Editing a minibinder against a PadR family transcriptional regulator

The target is a PadR family transcriptional regulator from Actinomycetota.

Target sequence: MESLSLAEATCLALVAEHESGVHGWHLVRTLAPDGEIGRIWSLSRPLTYRALDLLEEHALITRDRSSRRHLMRVTTRGRRARDAFIDTPVDHVRDLRTAFLVKCELRRRIGLGPADLAGRQLERLDDHLDALISSDTPEDIVASWRARSAAATREFLREMSSR

Starting binder sequence: DSEMEREARRAFRELYDSYKDNPDLDPEVLREAERLLELLVEYFRRKGIPPSEEDIEEFIAMLNHRFKQSILL

All structures and outcomes described here are computed predictions, and none has been measured in an experiment.

Trial 1 makes E42H/L73T in the binder and ranks about level with the start. Glu42 in helix 2 forms a salt bridge with target Arg50, which histidine replaces with a hydrogen bond and packing. At the binder's tail, Thr73 rests against target Arg97, which leucine only grazes, while binder Gln69 loses its hydrogen bond to the backbone of target Ile40. These exchanges may offset one another. The start remains the running best.

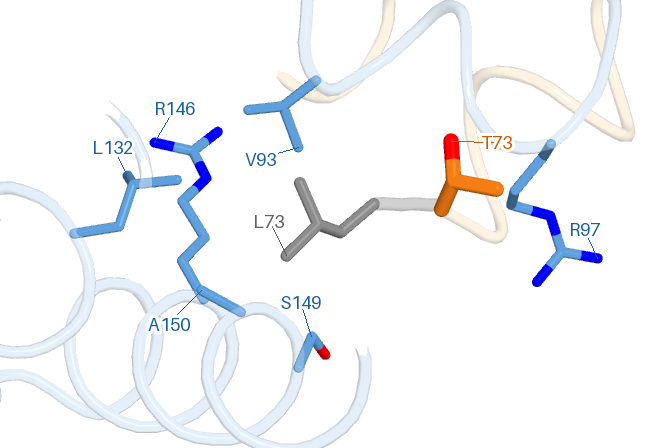
L73T near target Val93, Arg97, Leu132, Arg146, Ser149 and Ala150, with the old side chain gray, the new one orange and target residues blue. Each close-up shows one of several predicted models, with close polar atoms joined by dashes; the text follows the consensus of the predictions, so the two can differ.

Trial 2, L36I, leaves the ranking essentially unchanged. Both leucine and isoleucine at this helix 2 position only brush target Leu47, so moving the branch of the side chain seems to matter little. The edit is not kept.

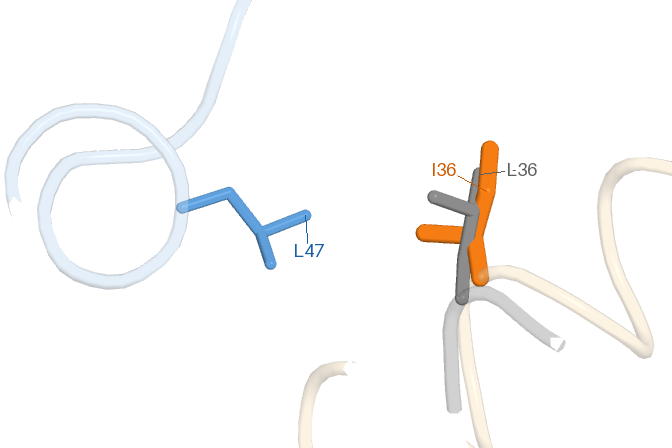
L36I beside target Leu47.

Trial 3 tries R66Y/L72K, which ranks lower. Binder Arg66 in helix 3 lies against target Trp41 and hydrogen bonds to the backbone of target Ser42, whereas binder Leu72 hardly reaches target Arg97. The variant cannot be placed reliably on the target. Tyrosine may be unable to match arginine's flexible reach and hydrogen bonding, though the new lysine could also be unwelcome near target Arg97.

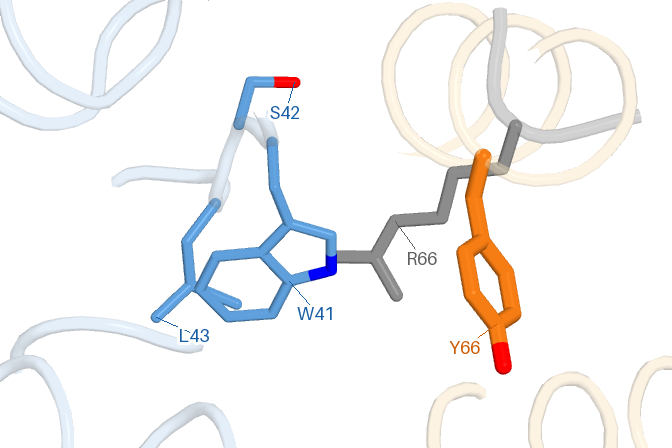
R66Y with target Trp41, Ser42 and Leu43.

In trial 4, D24E/Y43M ranks lower. Binder Asp24 sits in a loop without a steady contact, but Tyr43 in helix 2 lies across target Pro46, Tyr49 and Arg50. No dependable complex emerges for the variant. Losing the broad aromatic ring is the likelier cause, although the edits are not tested separately.

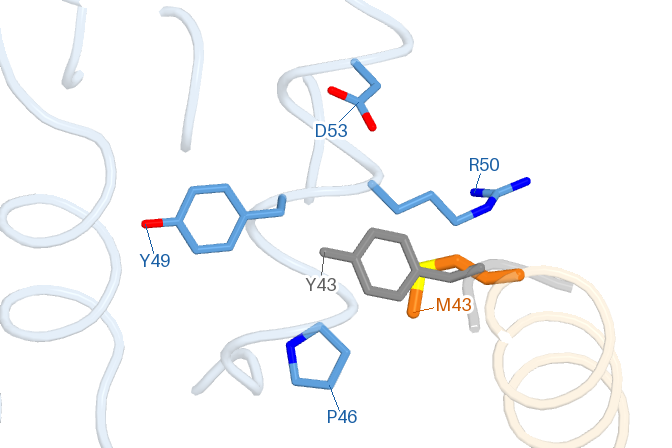
Y43M among target Pro46, Tyr49, Arg50 and Asp53.

Trial 5 pairs R46S/L72A and ranks about the same as the running best. Serine in helix 2 removes the positive charge that binder Arg46 holds near target Arg50, and makes no lasting contact itself. Binder Ala72 forms a backbone hydrogen bond to target Arg97. Both changes look favorable, so the contacts do not explain the flat result, and neither is carried forward.

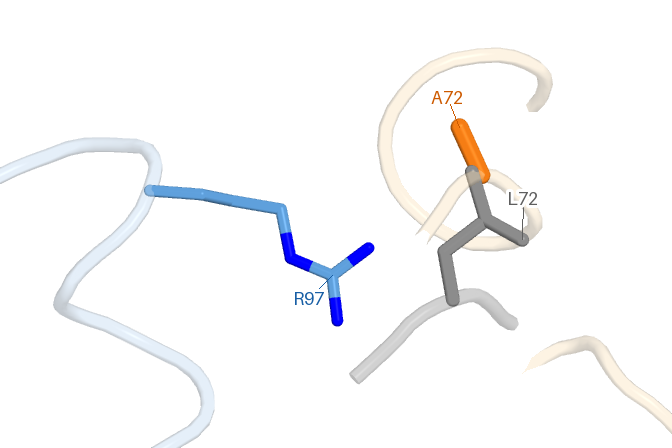
L72A next to target Arg97.

With Y43L/L72Y, trial 6 ranks lower. The variant has no trustworthy placement from which to read new contacts. As with methionine, a nonaromatic side chain replaces the ring that covers target Pro46, Tyr49 and Arg50, suggesting that hydrophobicity alone is not enough there. The bulkier residue at binder position 72 may also contribute.

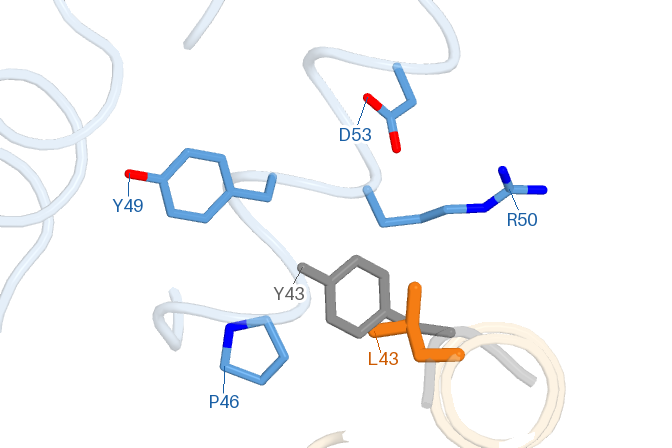
Y43L with target Pro46, Tyr49, Arg50 and Asp53.

Trial 7 makes the single edit E28Y and ranks far higher. Glu28 in binder helix 2 has no steady partner, while tyrosine settles against target Arg94. An aromatic face suits arginine's flat, charged end and its aliphatic stem, which plausibly explains the gain. Elsewhere, binder His65 gains contact with target Pro33, and binder Asp26 loses its salt bridge to target Arg94. This design becomes the running best.

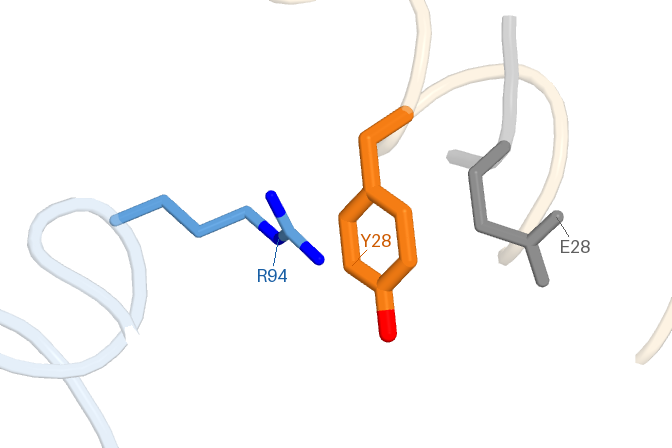
E28Y beside target Arg94.

Trial 8, Y43A/E58R, ranks far lower. In the running best, binder Tyr43 leans on target Arg50, and Glu58 in helix 3 meets target Arg45 through packing, a salt bridge and a hydrogen bond to its backbone. The variant's position is uncertain. Alanine removes the ring and arginine brings like charges together, so either edit could be damaging.

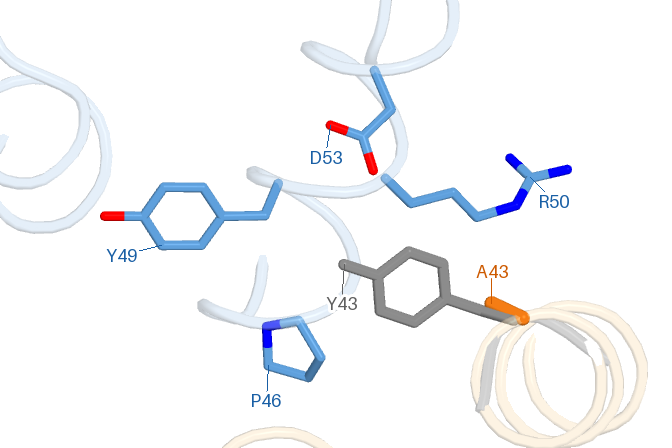
Y43A laid onto the earlier design's pose, with target Pro46, Tyr49, Arg50 and Asp53.

Trial 9 introduces M62L/Q69E in helix 3 and ranks far lower. Binder Met62 fits against target Leu43, Ser44 and Leu47, and binder Gln69 hydrogen bonds to the backbone of target Arg39 and Ile40. The prediction finds no convincing arrangement for the variant. Branched leucine may fit poorly where flexible methionine lies, and glutamate cannot donate hydrogen bonds as glutamine does.

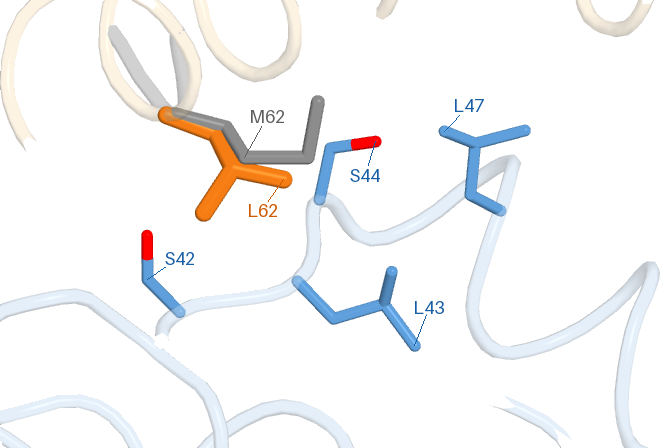
M62L overlaid on the earlier design's pose, with target Ser42, Leu43, Ser44 and Leu47.

Y28K/E54K, in trial 10, ranks far lower. It removes the binder's ring from target Arg94 and the helix 3 glutamate that pairs with target Arg45. Each lysine would face an arginine, making repulsion a reasonable inference, but the modelled complex is too uncertain to show it.

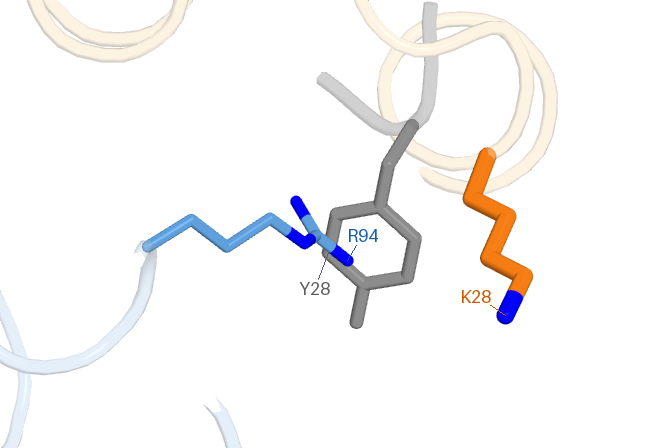
Y28K beside target Arg94.

Trial 11 combines S70Y/L73I and ranks far lower. Before the edits, binder Ser70 in helix 3 hydrogen bonds through its backbone to target Arg97, and binder Leu73 rests on the same arginine. Afterward, the binder has no reliable placement. A large ring or a differently branched tail residue might disturb this corner, though the old contacts hardly explain so large a drop.

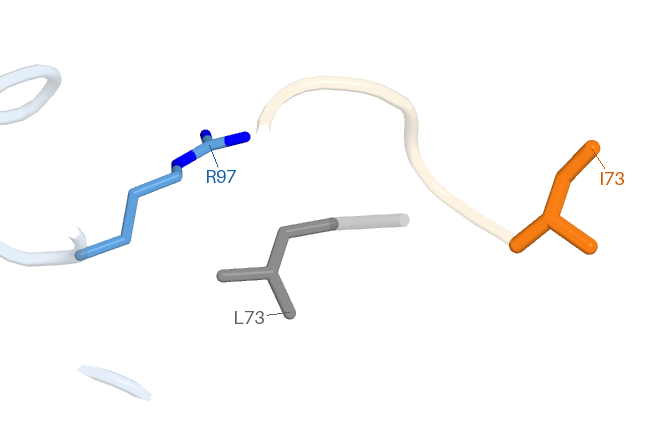
L73I laid onto the earlier design's pose, next to target Arg97.

Trial 12 makes L39Q/E58D, and the design ranks far higher. Gln39 in helix 2 keeps leucine's contact with target Arg50 while offering a polar end that may suit it better. Binder Asp58 retains the hydrogen bond to the backbone of target Arg45, gives up the salt bridge, and sits against target Ser44. The shorter acid may fit this spot more neatly, but the credit cannot be divided. Both edits join the running best.

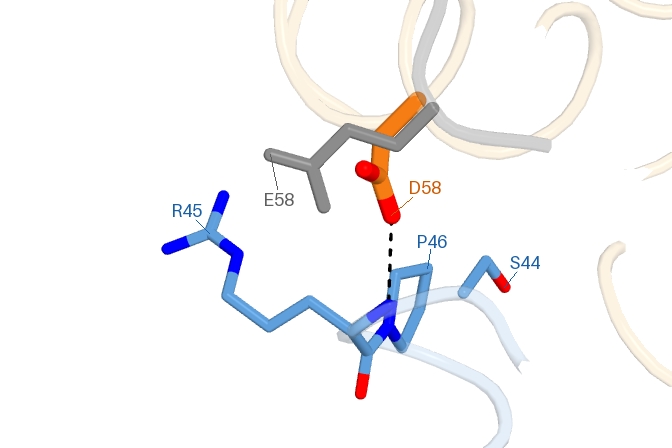
E58D with target Ser44, Arg45 and Pro46.

In trial 13, D58L/L73M ranks far lower. A leucine side chain cannot make the hydrogen bond from binder Asp58 to the backbone of target Arg45, which is a likely cost. Methionine also replaces the tail leucine resting on target Arg97. With no dependable structure for the variant, neither effect can be confirmed.

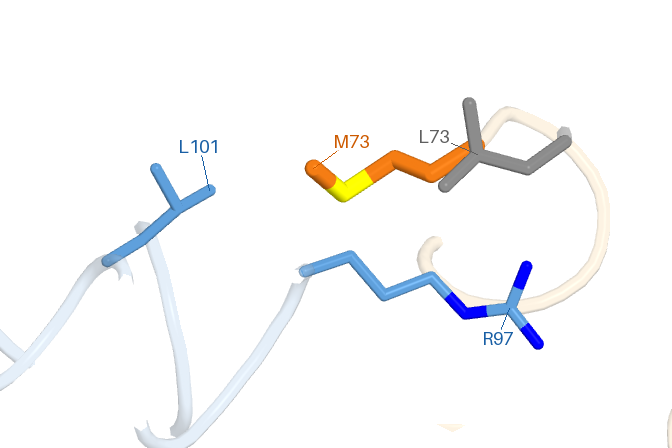
L73M near target Arg97 and Leu101.

Trial 14 tests Q39F/F44Y in helix 2 and ranks far lower. Binder Gln39 contacts target Arg50 and binder Phe44 contacts target Pro46, but where their replacements sit is unresolved. The phenyl ring may be too bulky at position 39, or the added hydroxyl at position 44 may be hard to bury.

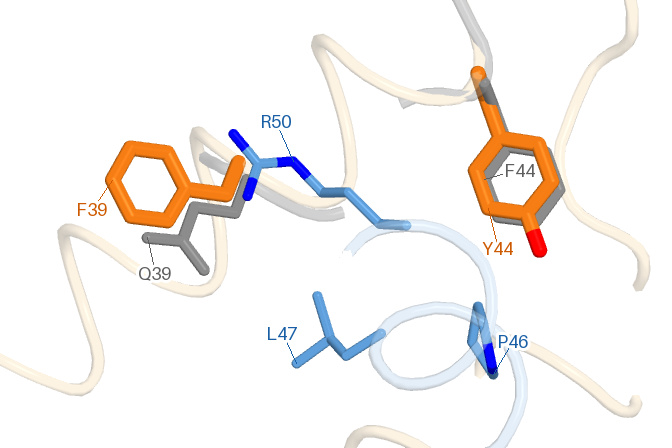
Q39F/F44Y with target Pro46, Leu47 and Arg50.

Trial 15, D58E/H65Y, ranks lower. The restored glutamate still touches target Ser44 and bonds to the backbone of target Arg45. In helix 3, His65 contacts target Pro33 and hydrogen bonds to target Ser42, whereas tyrosine only skims target Arg39 and Arg97. Binder Asp55 gains contact with target Pro46, but binder Gln69 loses its bond to the backbone of target Arg39. Losing the histidine contacts and lengthening the acid could both count against the design.

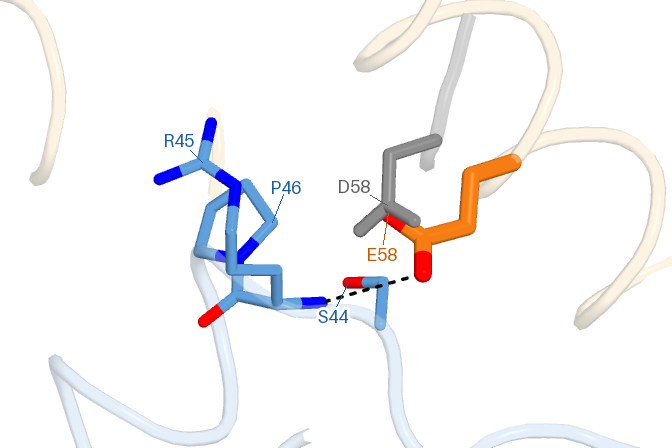
D58E with target Ser44, Arg45 and Pro46.

With D24L/Q69N, trial 16 ranks higher. Binder Asp24 has no steady contact, but leucine reaches from the loop to target Val142 and Trp145. Binder Asn69 loses glutamine's hydrogen bond to the backbone of target Arg39 and only brushes target Arg39, Ile40 and Arg97. The new hydrophobic contact is the more plausible source of the gain, although it is not isolated. Both edits are carried forward.

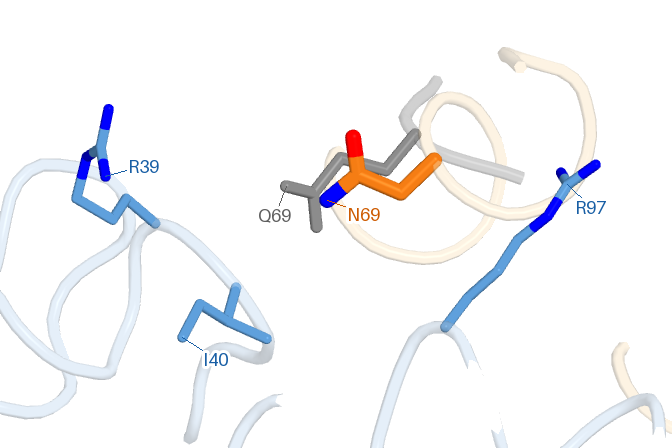
Q69N near target Arg39, Ile40 and Arg97.

Trial 17 makes R13Q/L36Y and ranks lower. Position 13 in binder helix 1 has no steady target contact with either side chain, and Tyr36 lies against target Leu47 as leucine now does. Binder Met62 and Asn69 even gain contacts with target Ser42 and Arg97, respectively. The contacts do not account for the drop.

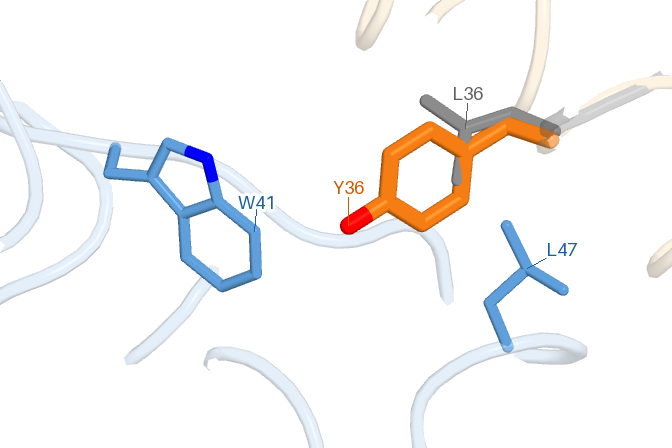
L36Y beside target Trp41 and Leu47.

L25M/R46G, in trial 18, ranks on a par with the running best. Either side chain at binder loop position 25 only grazes target Arg146. Glycine removes the salt bridge that binder Arg46 now makes with target Glu57, suggesting that this pairing is dispensable. The running best stays as it is.

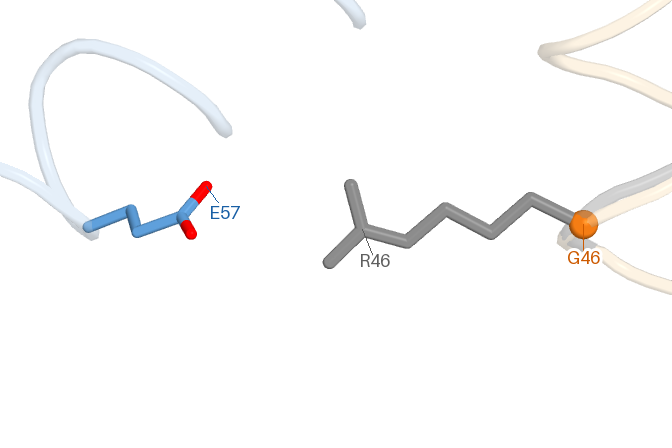
R46G near target Glu57.

Trial 19 tries D26N/K47F, which ranks far lower. Binder loop residue 26 has only glancing contact with target Arg94 before and after, and loses a faint one with target Arg146. Lys47 in helix 2 forms a salt bridge with target Asp53, which phenylalanine scarcely reaches. Losing that charge pair is the likelier cause, and a new contact between binder Met62 and target Ser42 does not compensate.

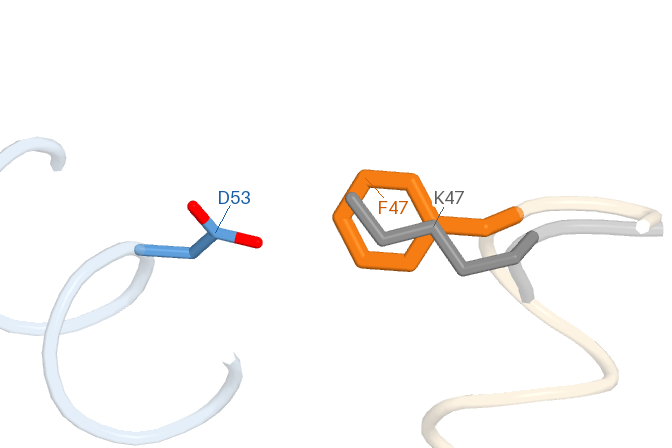
K47F beside target Asp53.

The best design overall comes from trial 16 and carries D24L/E28Y/L39Q/E58D/Q69N. It ranks far higher than the start, and its interface is predicted with confidence.

Final binder sequence: DSEMEREARRAFRELYDSYKDNPLLDPYVLREAERLLEQLVEYFRRKGIPPSEEDIEDFIAMLNHRFKNSILL

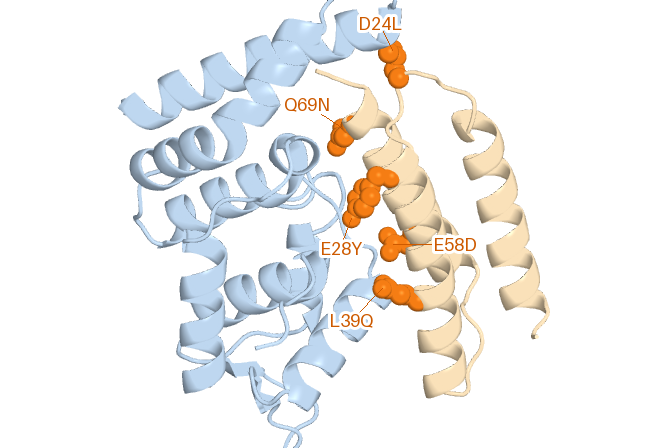
The whole final complex, with the target pale blue, the binder pale orange and side chains that differ from the start as orange spheres.

The predictions favor a binder that covers target Pro46 and Leu47 with hydrophobic side chains from helices 2 and 3, here Leu36, Leu40, Tyr43, Phe44, Phe59 and Met62. They also favor aromatic rings against the target's arginines: binder Tyr28 on target Arg94, the only gain traced to a single edit, and binder Tyr43 on target Arg50. Leucines at binder positions 24 and 73 extend the nonpolar contact to the patch around target Trp145.

Around this core, the preferred polar side chains match their partners in length and charge. Binder Gln39 hydrogen bonds to target Arg50 in the final model, the short acid Asp58 meets the backbone of target Arg45, and Lys47 pairs with target Asp53. Binder His65 and Arg66 both hydrogen bond to target Ser42, with the arginine also lying against target Trp41.

The changes to avoid are less certain, since every lower-ranking variant carries paired edits. On the binder, the predictions argue against removing the ring at 43, placing positive charges at 28, 54 or 58 opposite target arginines, making 47 or 58 hydrophobic, replacing Met62 or Arg66, and adding bulk at 36, 39, 44, 65 or 70.